Edits to a nanobody against a cyclophilin-like fold protein

The target was a cyclophilin-like fold protein from an uncultured Cohaesibacter species.

Target sequence: MANETRITLTVRDAVINAVLDDSSTSGDLLSRLPLTLDLQGYEFDFCGVMPVALAYDESEATVGWKDGDIAFGPGANWFTILYGGQEQSGSSGPLVKFGRITDPLSRLDQLPRSISVTINRAD

Starting nanobody, numbered sequentially: QVQLQESGGGLVQPGGSLRLSCAASGSFSTGPFYGWYRQAPGKQREPVAISPSGSSPQYAEPVKGRFTISRDNAQNKVYLQMNSLKPEDTAVYYCWLFNSGLHQSSWGQGTQVTVSS

Here is the predicted structure of the unmutated complex.
Amino acid sequence: MANETRITLTVRDAVINAVLDDSSTSGDLLSRLPLTLDLQGYEFDFCGVMPVALAYDESEATVGWKDGDIAFGPGANWFTILYGGQEQSGSSGPLVKFGRITDPLSRLDQLPRSISVTINRAD
Amino acid sequence: QVQLQESGGGLVQPGGSLRLSCAASGSFSTGPFYGWYRQAPGKQREPVAISPSGSSPQYAEPVKGRFTISRDNAQNKVYLQMNSLKPEDTAVYYCWLFNSGLHQSSWGQGTQVTVSS
Repeated sequence: MANETRITLTVRDAVINAVLDDSSTSGDLLSRLPLTLDLQGYEFDFCGVMPVALAYDESEATVGWKDGDIAFGPGANWFTILYGGQEQSGSSGPLVKFGRITDPLSRLDQLPRSISVTINRAD
Repeated sequence: QVQLQESGGGLVQPGGSLRLSCAASGSFSTGPFYGWYRQAPGKQREPVAISPSGSSPQYAEPVKGRFTISRDNAQNKVYLQMNSLKPEDTAVYYCWLFNSGLHQSSWGQGTQVTVSS
């Protein structure tokens, strides 16, 4: 059975639920929590550059995503929360998908375009 | 496709200055992010200066106050002004452009900066 870890993404008063898988990427992120990232919102995601790289298995850096994915892009320390565009994702650069949003994705559409997201374990 | 070419690296004394340039050419769409990364021997490539679209530039802590990123849209160039250089700034510096629609990075080939007495 896959072990998923529940996390929260807090933006001002909004608390958005998510889970991380049991990958080395997830474990690395969890070891850094609580973590606050400044993200910019675009058509399909909220994204930004992390100051340090997360660990990852090279075989898990693959093209494409599904709506709701939380992903890391190697090489540029790219962090992204993807809430749309999966049908158009077939020509993406490599992304390590290591988590997913468990709340309705429409909650992400309603956030301001510049956000400060605090990531923490859910109790 | 975007092609990126860095220039302006070289050997400089501690306390000196260099200005790196990055020329972008080819098929070009404005990404939401552009910037400079560096890779020192034995280390992973790390962000140095990142300019998100519509926001102030972000700098790595070791370079704050010493480095300044800028862009010349008319000439389609990105710059990194590096002042008060230290031996620990020695690295290959890479220009980076991000295509947000495709979640794809474009990288230059790198330019060597060496800070030594």

All structures and outcomes reflect computed predictions of the interface, not laboratory results.

Mutant 1 changed binder P to Y at position 52 (CDR2) and S to K at position 100 (CDR3). The proline had rested against target Q40, while the serine had no steady partner. Grafting these edits greatly improved predicted grip, making this the working design. Y52 met target Q40 and G48 and hydrogen-bonded to the V49 backbone. K100 lay against target Y42, C47 and W78 and formed a salt bridge with D45. Either longer side chain may have helped by combining packing with a polar bond.

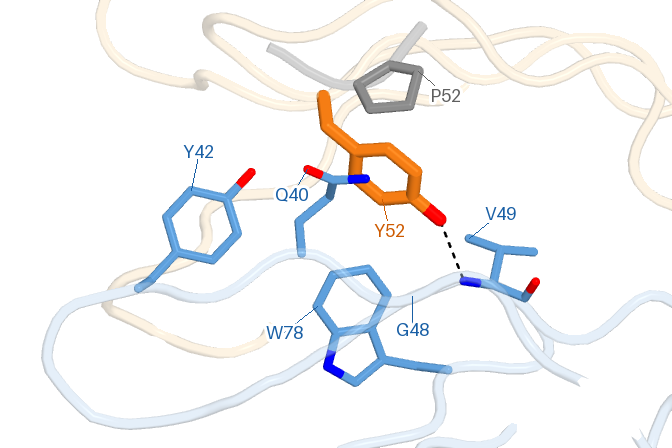
P to Y at position 52 (old side chain gray, new orange), with target Q40, G48 and V49 in blue. Here and below, any dashes link polar atoms that lie close in one sampled model; the text goes by what most predictions agree on, which may be fewer bonds.

Mutant 2 changed F to D at position 33 (CDR1) and S to P at position 55 (CDR2). F33 had contacted target Y42, C47 and W78, and S55 had grazed target Q40. With these edits, the binder was predicted to bind more loosely. D33 hydrogen-bonded to target Y42 and P55 met target Q40, but the K100 salt bridge disappeared. A carboxylate probably suited this aromatic patch poorly.

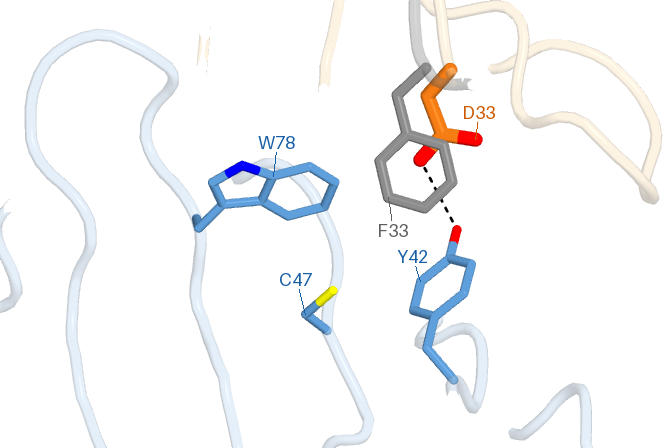
F to D at position 33, with target Y42, C47 and W78.

Mutant 3 changed Y to T at position 52, which had engaged target Q40, G48 and V49, and G to D at position 101 (CDR3), beside target S92. The outcome was a less stable modelled complex. T52 had no steady contact, and D101 only brushed target S92. Threonine may have been too short to reach.

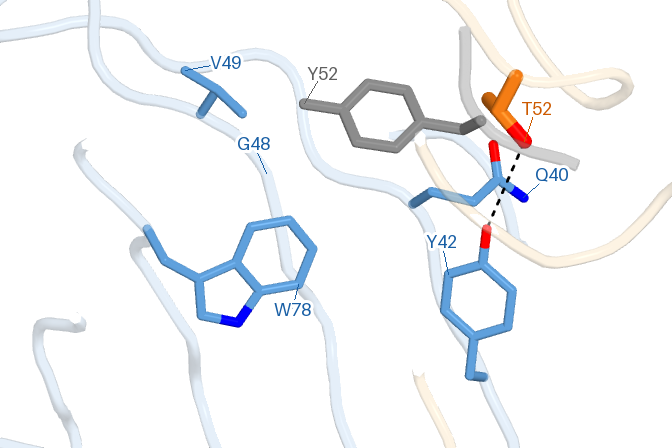
Y to T at position 52, with target Q40, G48 and V49.

Mutant 4 changed F to L at position 98, G to R at position 101 and H to Y at position 103, all in CDR3. F98 had leaned on target W78, G101 had grazed target S92, and H103 had sat loosely in a target pocket including D45, W65, L82 and L95. These edits loosened predicted grip. L98 kept its partner, R101 brushed target W65, and Y103 entered the pocket, hydrogen-bonding to target D45 and T80. Packing lost by binder F33, W96 and K100 may have outweighed those bonds.

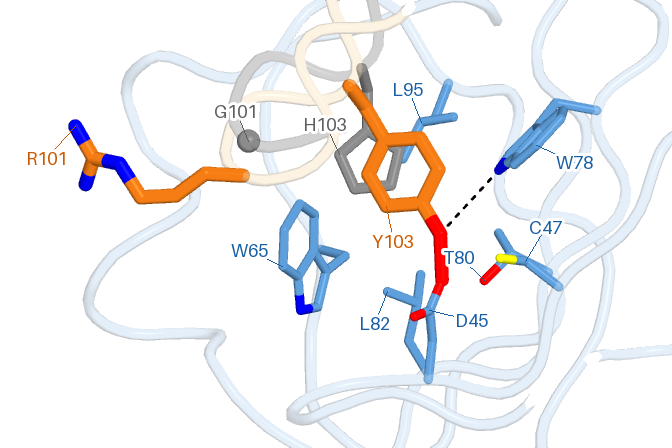
H to Y at position 103 and G to R at position 101, with target D45, W65 and T80.

Mutant 5 changed W to H at position 96 and L to F at position 102, both in CDR3. W96 had covered target V49, A76 and W78, and L102 had shared a backbone hydrogen bond with target G93. This variant was expected to bind less tightly. F102 kept that bond, but H96 merely grazed target A76, suggesting that the smaller, more polar ring left the hydrophobic patch underfilled.

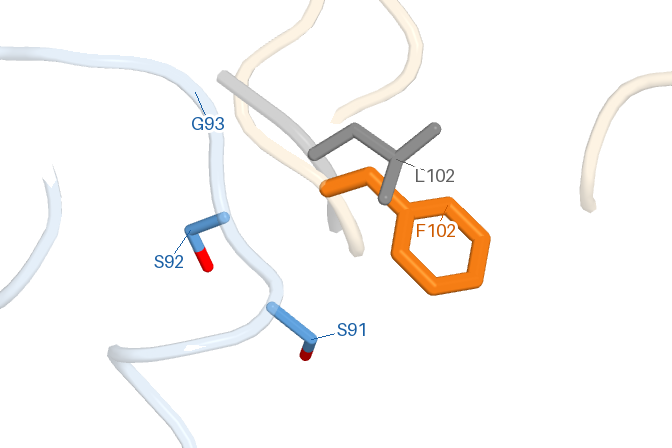
L to F at position 102, with target S91, S92 and G93.

Mutant 6 changed F to L at position 98, L to M at position 102 and H to T at position 103. The old residues had met target W78, G93 and, loosely, the W65 pocket, respectively. The result was a strongly destabilized modelled complex. No reliable pose emerged, so contacts could not explain it, although removing both rings may have deprived CDR3 of support.

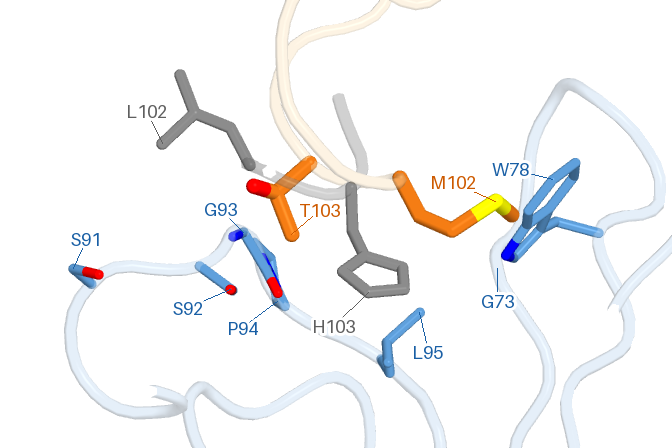
H to T at position 103 and L to M at position 102, overlaid on the earlier pose, with target W78, G93 and L95.

Mutant 7 changed Y to D at position 52, which had bonded to target V49, and G to R at position 101, near target S92. Grafting them onto the working design weakened predicted grip. D52 only skimmed target Q40 and Y42, and R101 found no steady partner. The short acid apparently replaced little of what tyrosine had supplied.

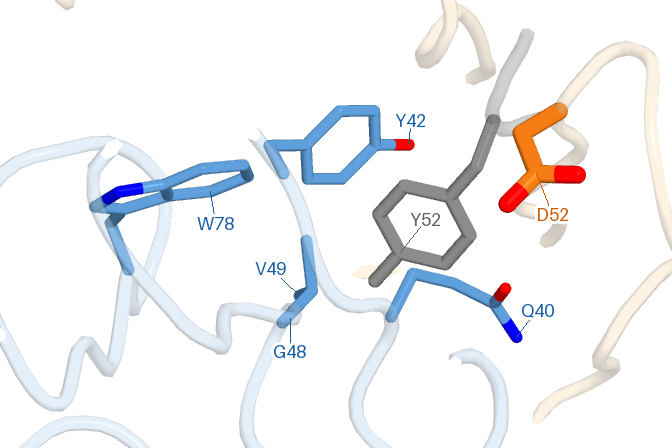
Y to D at position 52, with target Q40, Y42 and V49.

Mutant 8 changed S to F at position 53 (CDR2) and S to Q at position 105 (CDR3). The serines had lightly touched target Y42 and A76, respectively. Once edited, the binder was predicted to bind more loosely. F53 gained packing and a backbone hydrogen bond with target Y42, and Q105 bonded to the target P74 backbone. However, F33 lost target C47 and W96 lost target V49, so the added bulk may have disturbed central packing.

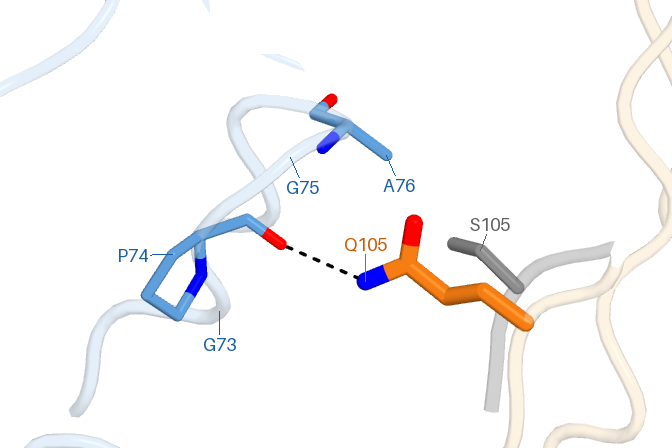
S to Q at position 105, with target P74 and A76.

Mutant 9 changed Y to K at position 52, which had engaged target Q40, G48 and V49, and G to V at position 101, beside target S92. The modelled complex was about as stable as before, and mutant 1 remained the working design. K52 just reached target D38, and V101 had no steady contact. The contacts did not explain why losing tyrosine was tolerated here.

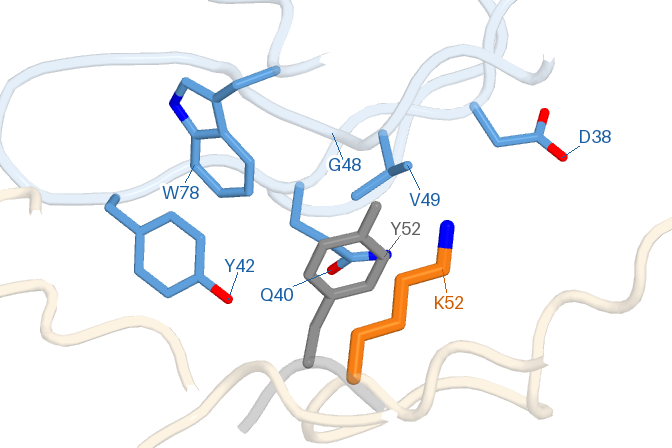
Y to K at position 52, with target D38, Q40 and V49.

Mutant 10 changed Y to R at position 52 and L to P at position 102, which had bonded to the target backbone at V49 and G93, respectively. These edits sharply loosened predicted grip. The binder could not be placed with confidence. Proline restricts the backbone and lacks an amide hydrogen, so it may have disrupted pairing with target G93, though its effect was not isolated.

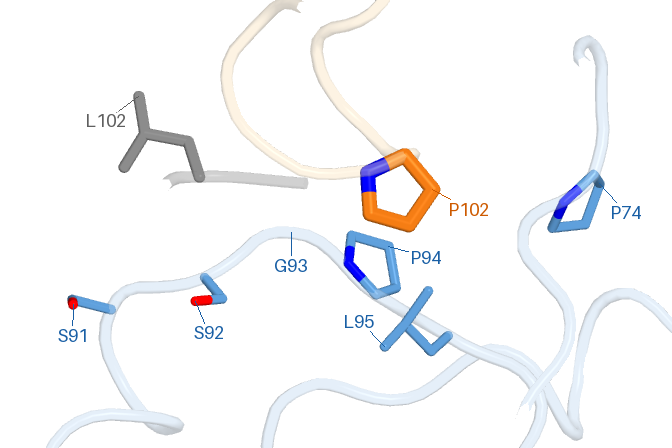
L to P at position 102, overlaid on the earlier pose, with target S92 and G93.

Mutant 11 changed Y to M at position 52, which had bonded to target V49, and S to W at position 105, which had grazed target A76. This variant was expected to bind far more loosely. Its pose was uncertain, leaving a lost hydrogen bond and crowding by tryptophan as possibilities only.

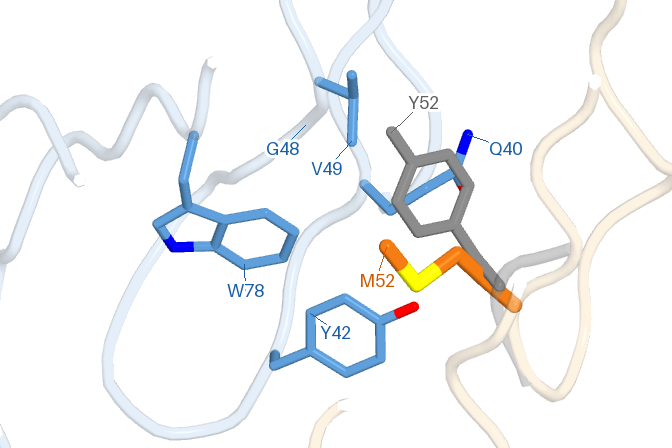
Y to M at position 52, overlaid on the earlier pose, with target Q40, G48 and V49.

Mutant 12 changed I to Y at position 50 (CDR2), K to T at position 100 and H to W at position 103. I50 had touched target V49, K100 had paired with target D45, and H103 had skimmed the W65 pocket. The outcome was a much less stable modelled complex. Y50 bonded to the target V49 backbone and W103 packed into the pocket, but T100 reached only target Y42. The missing salt bridge, with reduced packing by binder Y52 and W96, plausibly outweighed the gains.

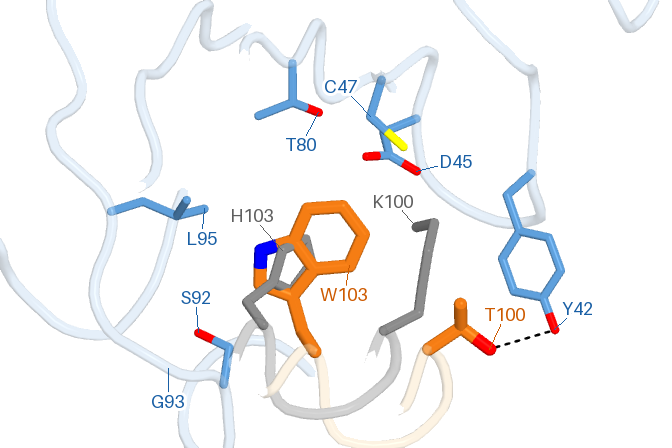
H to W at position 103 and K to T at position 100, with target Y42, D45 and L95.

Mutant 13 changed F to V at position 33, S to I at position 56 (CDR2) and H to F at position 103. F33 had contacted target Y42, C47 and W78, S56 had no steady partner, and H103 had lain loosely in its pocket. Grafting these edits improved predicted grip, and this became the working design. V33 made only light contact and I56 nothing steady. F103 nestled among target D45, W65, W78, L82, S92 and L95 and took over the G93 backbone bond from binder L102. Phenylalanine probably suited the largely hydrophobic pocket, although its contribution was not isolated.

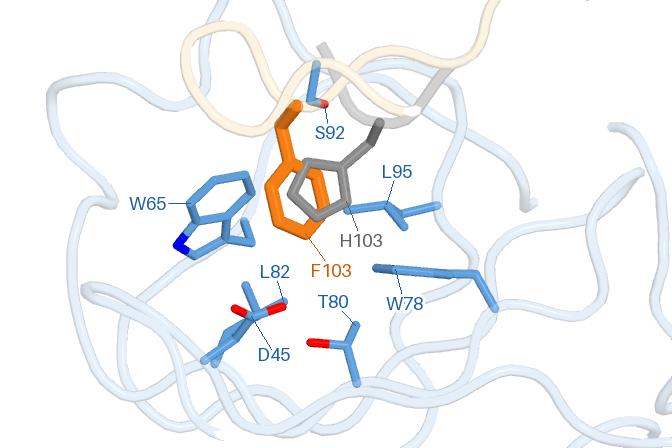
H to F at position 103, with target W65, W78, L82 and L95.

Mutant 14 changed I to K at position 50 and Q to E at position 58, both in CDR2. I50 had rested on target V49, and Q58 had bonded to that residue's backbone. With these edits, predicted binding was far weaker. No dependable pose was found, but burying new charges beside a valine would plausibly be costly.

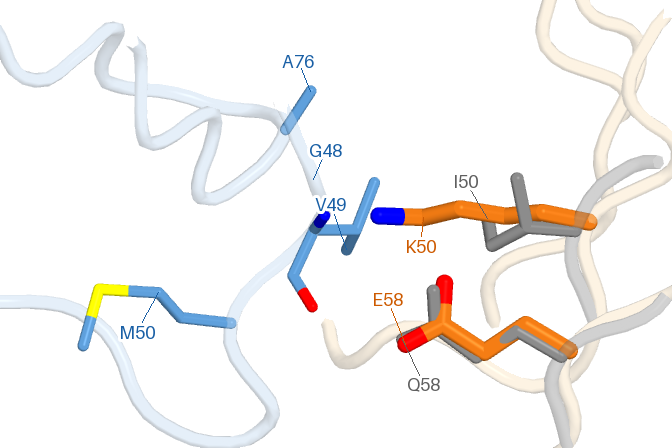
I to K at position 50 and Q to E at position 58, overlaid on the earlier pose, with target V49.

Mutant 15 changed S to P at position 53, which had brushed target Y42, and F to M at position 98, which had leaned on target W78. The result was a more stable modelled complex, and both edits joined the working design. P53 gained packing and a backbone hydrogen bond with target Y42, while M98 kept its partner. Binder S55 bonded to target Q40, and K100 regained target W78. Proline may have steadied CDR2, or flexible methionine may have eased neighbouring packing.

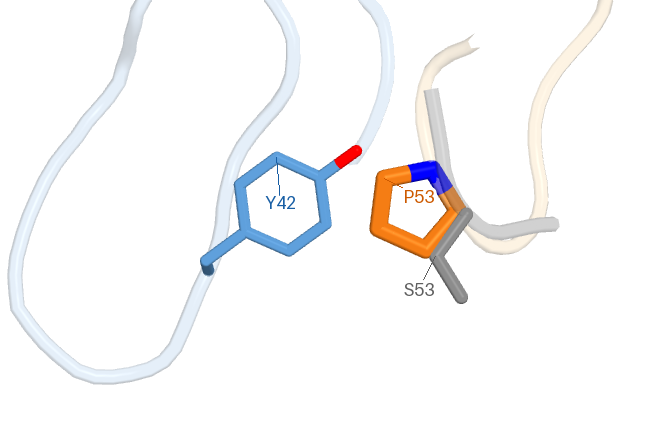
S to P at position 53, with target Y42.

Mutant 16 changed W to L at position 96, which had covered target V49, A76 and W78, and F to P at position 103, which had contacted target F44, D45, W65 and L82. These edits greatly loosened predicted grip. The pose shifted, L96 only grazed target A76, and P103 lay against target W78 and L95. The smaller residues probably could not fill the spaces the aromatic rings had left.

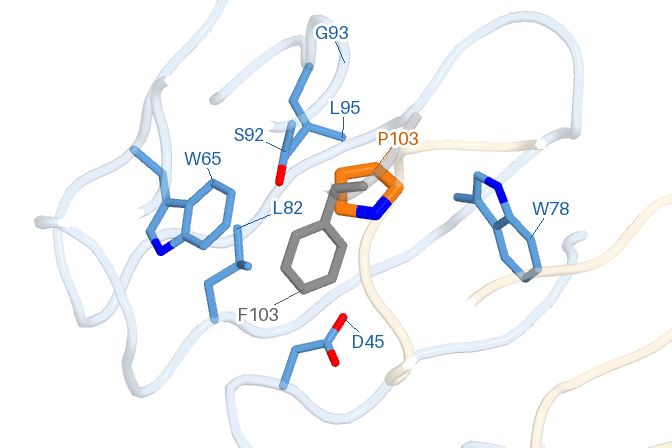
F to P at position 103, with target W65, W78 and L95.

Mutant 17 changed P to S at position 53, L to S at position 102 and Q to T at position 104 (CDR3). The old residues had hydrogen-bonded to target Y42, G93 and S91, respectively. This variant was predicted to bind about as before and was not kept. S53 preserved its backbone bond, S102 skimmed target S91 to G93, and T104 and F103 packed against target S92, perhaps offsetting the lost bonds.

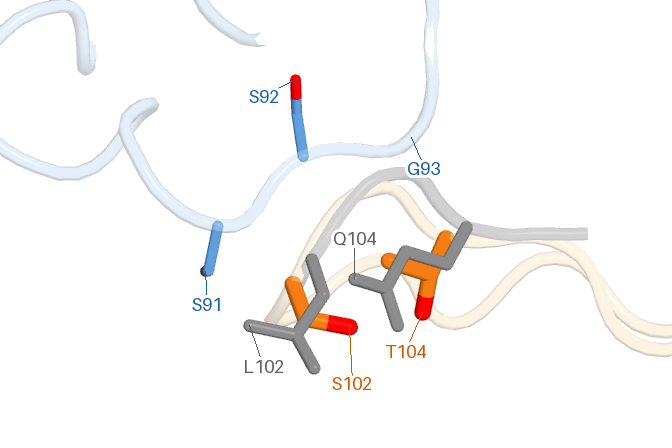
Q to T at position 104 and L to S at position 102, with target S91, S92 and G93.

Mutant 18 changed G to N at position 31 (CDR1), which had no steady contact, and P to S at position 53, which had rested on target Y42. The modelled complex was essentially unchanged in stability, and the working design stood. N31 grazed target Y42, and S53 again kept the backbone bond, suggesting that the proline ring was dispensable.

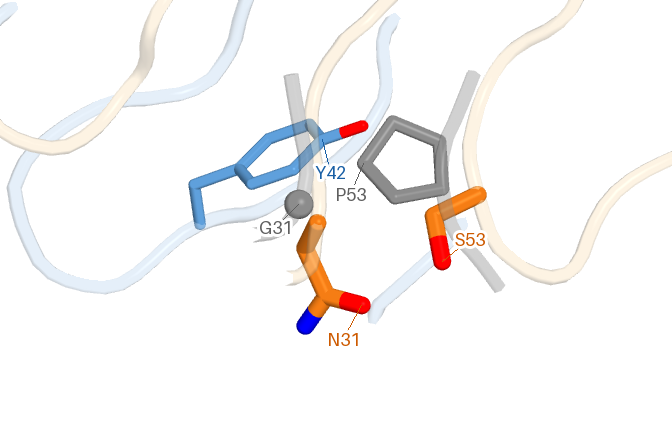
P to S at position 53 and G to N at position 31, with target Y42.

The best design was mutant 15, which carried V33, Y52, P53, I56, M98, K100 and F103. It had a confidently modelled interface and was predicted to bind far better than the starting nanobody.

Final sequence: QVQLQESGGGLVQPGGSLRLSCAASGSFSTGPVYGWYRQAPGKQREPVAISYPGSIPQYAEPVKGRFTISRDNAQNKVYLQMNSLKPEDTAVYYCWLMNKGLFQSSWGQGTQVTVSS

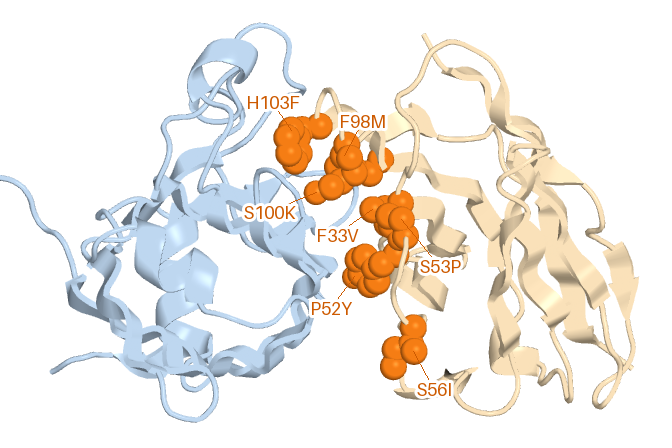
The final complex, with the target pale blue, the binder pale orange and side chains differing from the start as orange spheres.

Overall, the predictions favored hydrophobic coverage of target V49, A76 and W78 by binder I50, W96 and M98, a lysine at position 100 to pair with target D45, and phenylalanine at position 103 in the target's W65 pocket. Around this core, they favored hydrogen bonds to the target backbone, made by the side chains of binder Y37, Y52, Q58 and Q104 and the main chain at positions 102 and 103. Valine at position 33 and either proline or serine at position 53 were accommodated. Tyrosine was the best-supported choice at position 52, although one lysine mutant matched it.

Because edits always came in groups, individual preferences remained inferences. The predictions disfavored mutants that put aspartate at position 33 or 52, charges at positions 50 and 58, smaller residues at position 96 or 100, leucine at position 98, proline at position 102 or 103, or added bulk at position 105. New contacts were generally not favored when they came at the expense of packing between binder W96 and target V49.